Editing a nanobody against a Fusarium inhibitor I9 domain

The target was an inhibitor I9 domain-containing protein from Fusarium, possibly represented here by a single domain. Its site spanned several strands and their adjoining loops.

Target sequence: MACQAPLLNDDLPSKDRVKDSYIVYLRPGYSLDDHANAIQGGLESHIDHVYSFIKEKVVYVAVSVDKTLLAAIRADPKVEKVEVQGSVNPAAA

Starting nanobody: QVQLVESGGGLVQAGGSLRLSCAASGRTSNIQAMGWFRQAPGKEREFVAVVLLISGYTDYAHSVKGRFTISRDNAKNTVYLQMNSLKPEDTAVYYCAVEVREGRLTSAHYWGQGTQVTVSS

Computed backbone of the complex, before any changes:
Amino acid sequence: MACQAPLLNDDLPSKDRVKDSYIVYLRPGYSLDDHANAIQGGLESHIDHVYSFIKEKVVYVAVSVDKTLLAAIRADPKVEKVEVQGSVNPAAA
Amino acid sequence: QVQLVESGGGLVQAGGSLRLSCAASGRTSNIQAMGWFRQAPGKEREFVAVVLLISGYTDYAHSVKGRFTISRDNAKNTVYLQMNSLKPEDTAVYYCAVEVREGRLTSAHYWGQGTQVTVSS
């Protein structure tokens, strides 16, 4: 059985999440370029934001992520975890 | 386009505690992360702590892990730095900073004016 990176907050209802959008946490020392190569194509056009303040590891936001791409991201053994991107709404907090 | 106001700095004895606050105002809807940096006299500005505003994920410089805690309030435009077990080497001007998304793979950084923290032995 292949280990997949955990997918956090997948139980959020659609009103509380951004559709097809995820935050991806790479393990320390793993570059975004190596990750994109491991997925074998198409990831770069889905990368929307890379957090510059985080120094320990690469953390990025992926958008327009279908089920096939999500599975490929989670199958990369150097992805630490994946999180559903929640909606930004101060009233919902 | 984003204004940041730090507060809570001051003089404290070694072993003491301080809590810094940073309030963001202006065009805050696209803030992706808020963090703290510090600069001691004669040294380069260094990373202290960060929180991602959507996920709540936090990261810290190794020199402050276990002593400092970054947090945010429910408004998500205000962050705090709880500084415990302070040491003289923590003496610095502490800057609040934000990372703002302006478009795909395009971001800007905004900085506060800084607040002085002085830890006496």

Residues were numbered sequentially along each chain, with no antibody scheme. All structures and binding effects described here were computed, and none was measured.

In the starting design, the nanobody's Phe37, Val50, Ala97 and His109 surrounded target Phe53, while its Glu99 hydrogen-bonded to target His49 and Ser52. CDR2 lay against target Tyr25, Tyr51 and Ile54, and CDR3 Arg101 formed a salt bridge with target Asp48. Each step edited the template, meaning the best design so far.

Step 1 changed tyrosine 57 to lysine in CDR2 and was predicted to diminish binding greatly. The tyrosine had rested on target Tyr25 and Ile54 and hydrogen-bonded to target Lys57. The variant could not be placed reliably, suggesting that this template depended on the ring.

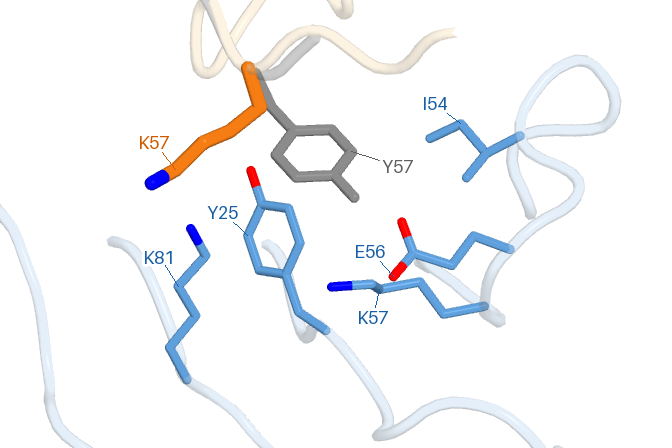
Tyrosine 57 to lysine, overlaid on the earlier design's pose, with the old side chain gray, the new one orange and target residues including Tyr25, Ile54 and Lys57 blue. These views use one predicted model apiece and draw its polar contacts as dashes; the text counts only contacts that most of the models share.

Step 2 paired tyrosine 57 to isoleucine with aspartate 59 to glutamine, both in CDR2, and the pair was predicted to diminish binding sharply. Asp59 had only grazed target Ile54 and Glu56. Again no trustworthy pose emerged, so a hydrophobic side chain at 57 was not enough in this combination.

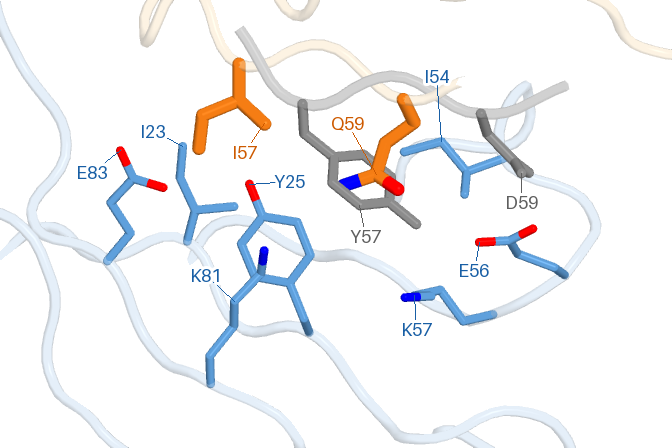
Tyrosine 57 to isoleucine and aspartate 59 to glutamine, near target Tyr25, Ile54, Glu56 and Lys57.

In step 3, arginine 104 to proline in CDR3 was predicted to diminish binding. The arginine had hydrogen-bonded to the backbone of target Glu44 and Ile47. Proline, unable to donate such bonds, merely brushed target Asp48, and nanobody Leu105 lost its contact with target His49.

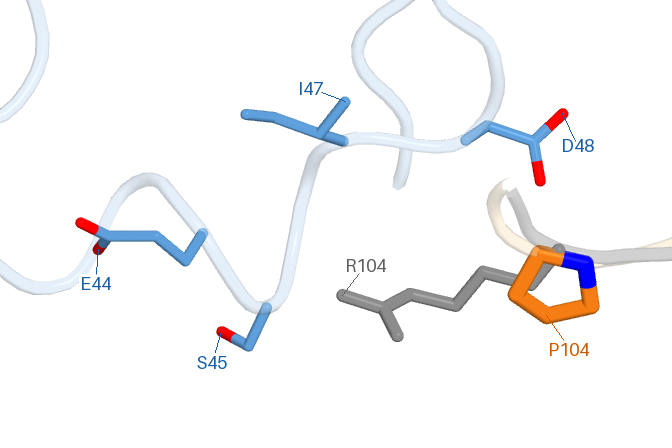
Arginine 104 to proline, near target Glu44, Ile47 and Asp48.

Step 4 combined aspartate 59 to tryptophan with arginine 104 to proline and was predicted to boost binding. The proline again made little contact, but the large indole packed against target Ile54 and Lys57, where aspartate had offered almost nothing. Since proline alone had been unfavorable, the gain most likely came from tryptophan. Both edits entered the template.

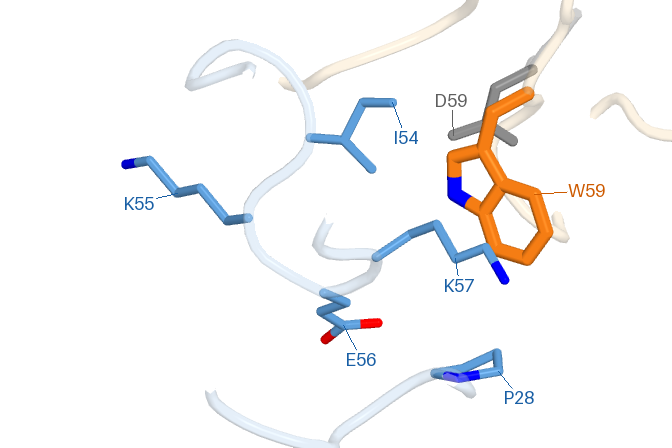
Aspartate 59 to tryptophan, near target Ile54, Glu56 and Lys57.

Step 5 made three edits, serine 55 to asparagine, tryptophan 59 to aspartate and arginine 101 to tyrosine, and left predicted binding about the same. In CDR2, Asn55 kept serine's hydrogen bond to target Tyr25 and added one to Glu83, while Asp59 gave up the tryptophan's packing. Tyr101 replaced the salt bridge to target Asp48 with a hydrogen bond and ring contacts. Gains and losses may have cancelled, and the template stayed.

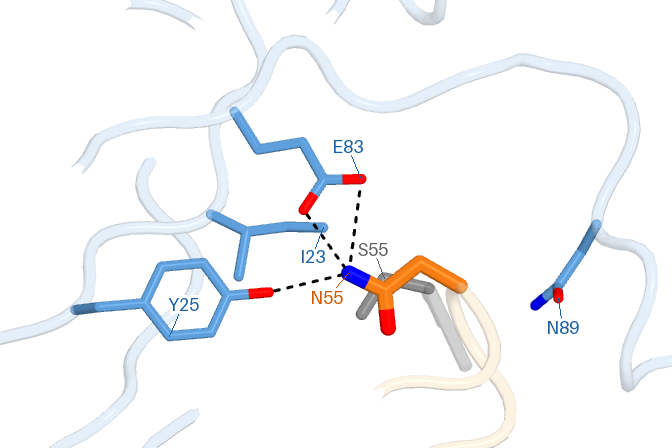
Serine 55 to asparagine, near target Ile23, Tyr25 and Glu83.

Serine 55 to asparagine alone, in step 6, was predicted to boost binding. Serine had bonded only to target Tyr25, whereas the longer amide reached both Tyr25 and Glu83 and leaned on Ile23. Its ability to donate and accept hydrogen bonds probably suited those two polar partners. The edit was kept.

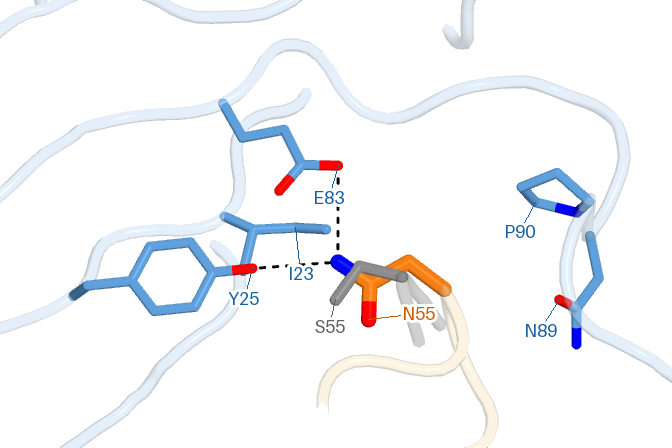
Serine 55 to asparagine, with target Ile23, Tyr25, Glu83 and Pro90.

Step 7 brought together glycine 35 to alanine, tyrosine 57 to lysine and leucine 105 to glycine, and the set was predicted to boost binding. The new methyl group in CDR1 met target Phe53, which glycine had scarcely reached. In CDR3, Gly105 traded leucine's packing on target Ile47 for a backbone hydrogen bond with Asp48. Lys57 of the nanobody made little contact, but its Trp59 now lay on target Tyr25, perhaps supplying the aromatic cover missing in step 1. No single edit could be credited, and all three joined the template.

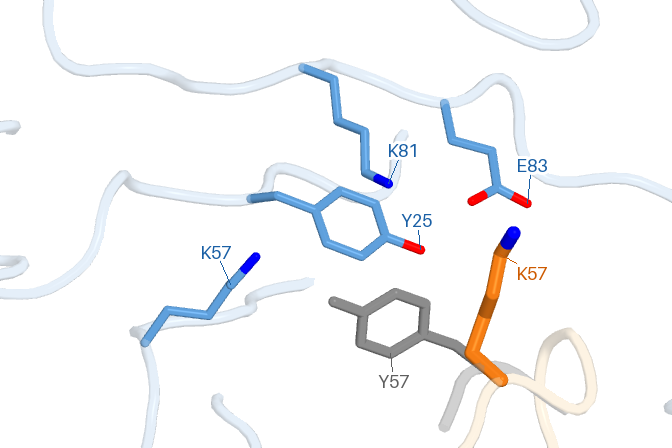
Tyrosine 57 to lysine, near target Tyr25, Lys81 and Glu83.

In step 8, isoleucine 54 to aspartate with glycine 105 to serine was predicted to diminish binding greatly. The nanobody's Ile54, in CDR2, had nestled against target Ile23, Val61 and Gln85, and aspartate exchanged this for a hydrogen bond to target Tyr51. Ser105 lost the backbone bond to target Asp48. A charge probably suited that largely nonpolar patch poorly, though either edit could have contributed.

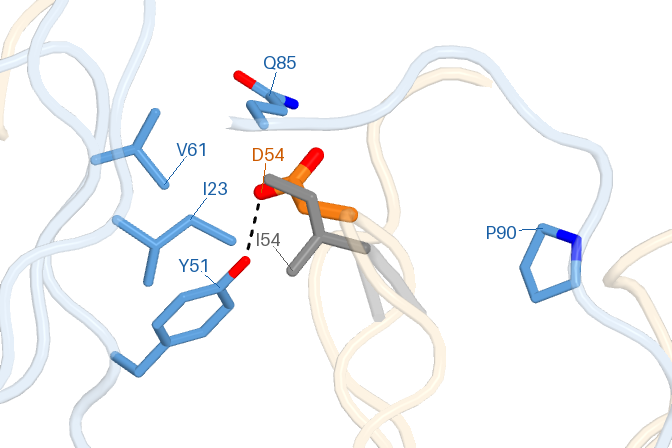
Isoleucine 54 to aspartate, near target Ile23, Tyr51, Val61 and Gln85.

Step 9, leucine 52 to glycine plus histidine 109 to arginine, was predicted to diminish binding steeply. Glycine removed the CDR2 packing against target Tyr51 and Ile54, while arginine in CDR3 kept histidine's contacts with target Ser52 and Phe53. The pose shifted, and the nanobody's Ile54 left its patch. The missing leucine was the likelier cause, but it was not tested alone.

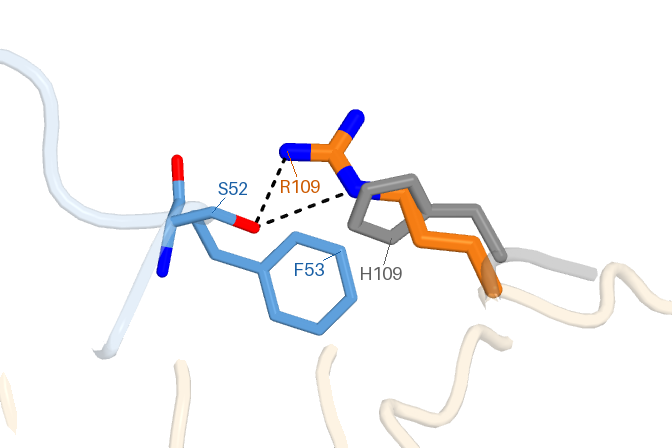
Histidine 109 to arginine, beside target Ser52 and Phe53.

Step 10 returned glycine 105 to leucine, with no appreciable change in predicted binding. Packing on target Ile47 came back and the backbone bond to Asp48 went, apparently an even trade. This suggested that the gain in step 7 owed little to glycine, which nonetheless stayed in the template.

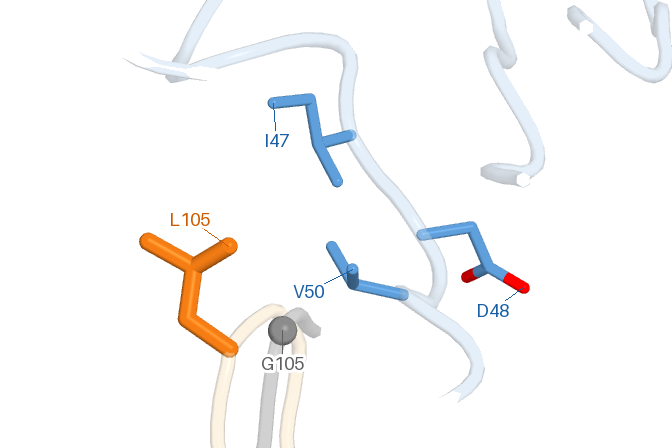
Glycine 105 to leucine, near target Ile47, Asp48 and Val50.

Isoleucine 54 to lysine, in step 11, was predicted to diminish binding severely. The lysine formed a salt bridge with target Asp48 but abandoned Ile23, Val61 and Gln85, and nanobody Leu52 lost contact with target Ile54. Together with step 8, this implied that a polar bond from either charge could not repay the lost hydrophobic fit.

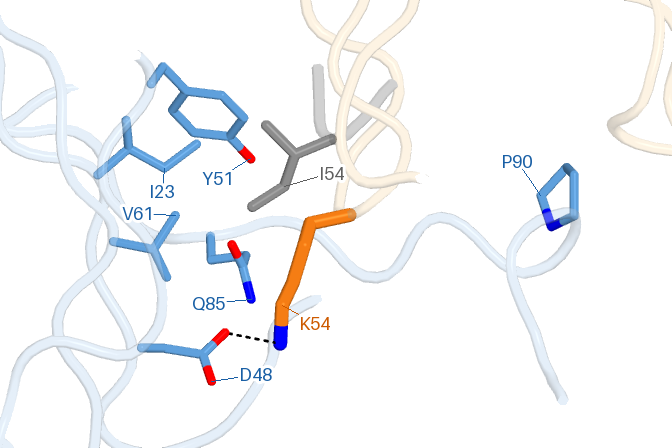
Isoleucine 54 to lysine, near target Ile23, Asp48, Val61 and Gln85.

Step 12 reverted alanine 35 to glycine, lysine 57 to tyrosine and tryptophan 59 to aspartate, which was predicted to diminish binding greatly. Tyr57 regained target Tyr25 and Ile54, but Gly35 hardly reached target Phe53. Asp59 surrendered the tryptophan's hold on target Tyr25, Ile54 and Val59 and set a negative charge near target Glu56. The restored tyrosine apparently could not cover these combined costs.

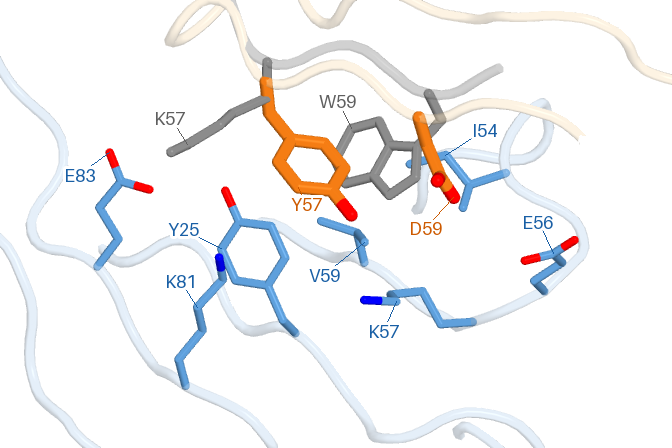
Tryptophan 59 to aspartate and lysine 57 to tyrosine, near target Tyr25, Ile54, Glu56 and Val59.

Step 13 combined tryptophan 59 to aspartate, arginine 101 to tyrosine and proline 104 to arginine, and was predicted to diminish binding sharply. Asp59 retained only target Ile54, Tyr101 lost arginine's bonds to target Asp48, and Arg104 found no lasting partner. The first two edits had been tolerated in step 5, possibly because Asn55 was then a compensating gain and Tyr57 still covered target Tyr25.

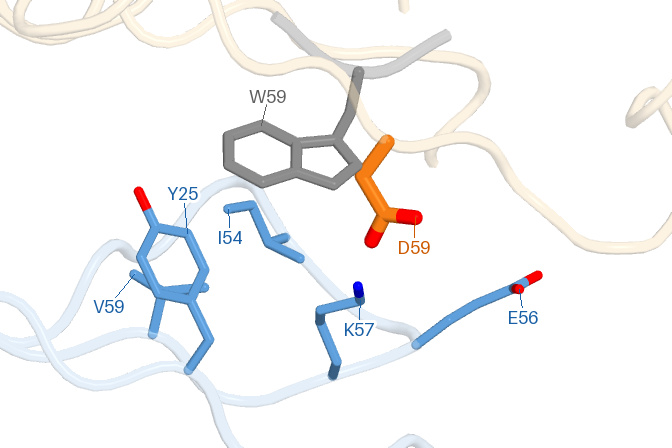
Tryptophan 59 to aspartate, near target Tyr25, Ile54, Glu56 and Val59.

In step 14, glycine 56 to arginine in CDR2 left predicted binding essentially unchanged. Glycine had skimmed the target's tail from Pro90 to Ala93, and arginine only skimmed target Asn89. The position seemed peripheral, and the edit was not kept.

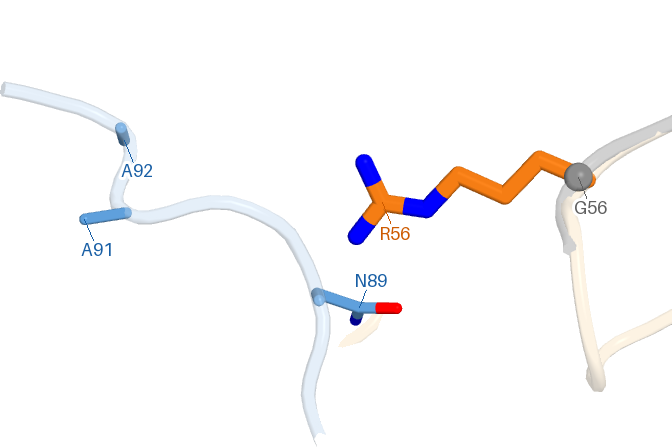
Glycine 56 to arginine, near target Asn89, Ala91 and Ala92.

Step 15 changed leucine 52 to valine, leucine 53 to asparagine and arginine 101 to threonine, and was predicted to diminish binding greatly. The shorter valine held target Tyr51 but no longer reached target Ile54, and neither residue at nanobody position 53 made steady contact. Threonine bonded to target His49 in place of arginine's salt bridge and backbone bond with Asp48. The losses at 52 and 101 were both plausible causes.

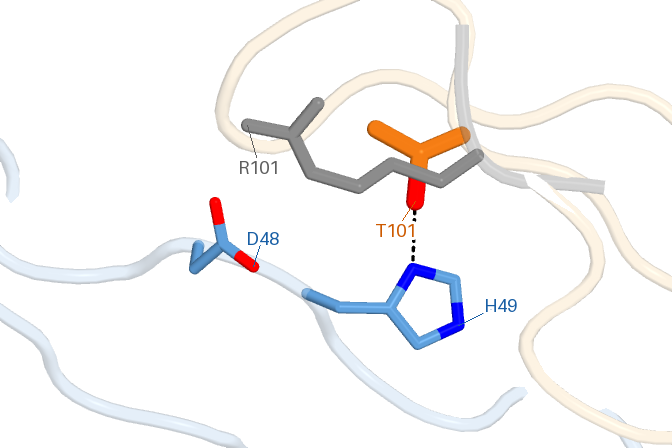
Arginine 101 to threonine, beside target Asp48 and His49.

In step 16, asparagine 55 to proline was predicted to diminish binding severely. Proline touched target Ile23 and Glu83 but could not make asparagine's hydrogen bonds to Tyr25 and Glu83. The nanobody's neighboring Ile54 also lost its patch, so the rigid ring may have distorted CDR2.

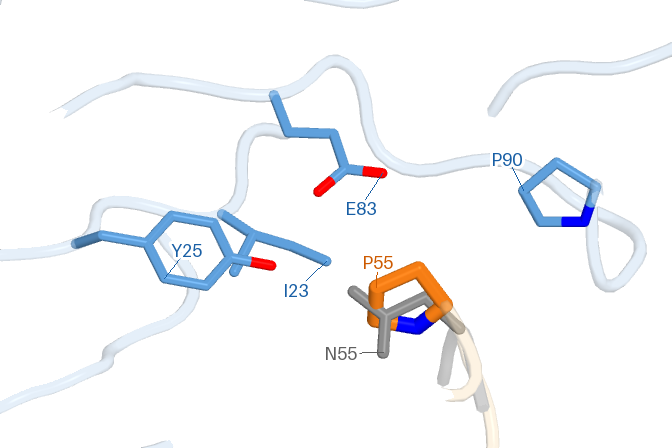
Asparagine 55 to proline, near target Ile23, Tyr25 and Glu83.

The best design was the template from step 7, carrying Ala35, Asn55, Lys57, Trp59, Pro104 and Gly105. It was predicted to bind far better than the starting nanobody, with a confidently modelled interface.

Final nanobody: QVQLVESGGGLVQAGGSLRLSCAASGRTSNIQAMAWFRQAPGKEREFVAVVLLINGKTWYAHSVKGRFTISRDNAKNTVYLQMNSLKPEDTAVYYCAVEVREGPGTSAHYWGQGTQVTVSS

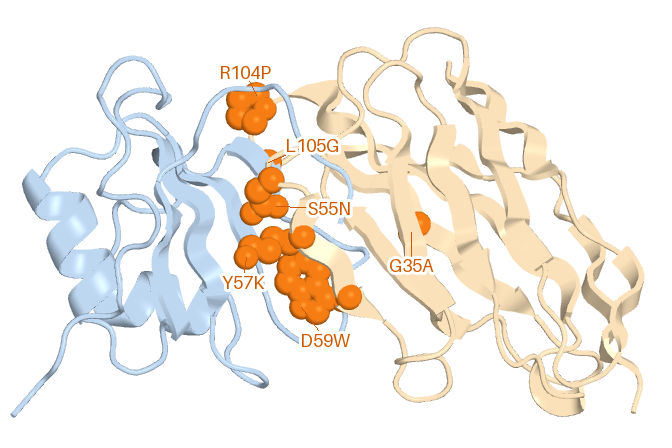
The final complex, with the target pale blue, the nanobody pale orange and side chains that differ from the start as orange spheres.

Against this target, the predictions favored a nonpolar CDR2 face: leucine at 52 on target Tyr51 and Ile54, isoleucine at 54 on target Ile23, Val61 and Gln85, and tryptophan at 59 across target Tyr25, Ile54 and Val59. Among them, asparagine at 55 supplied hydrogen bonds to target Tyr25 and Glu83. The best model enclosed target Phe53 with Ala35, Phe37, Val50, Ala97 and His109, while Glu99 bonded to target His49 and Ser52 and Arg101 paired with target Asp48, though none of these was varied alone. Nanobody position 56 tolerated arginine, and 105 took glycine or leucine. The predictions disfavored a charge at 54, proline at 55, combinations that shortened Leu52, and leaving both 57 and 59 without an aromatic ring.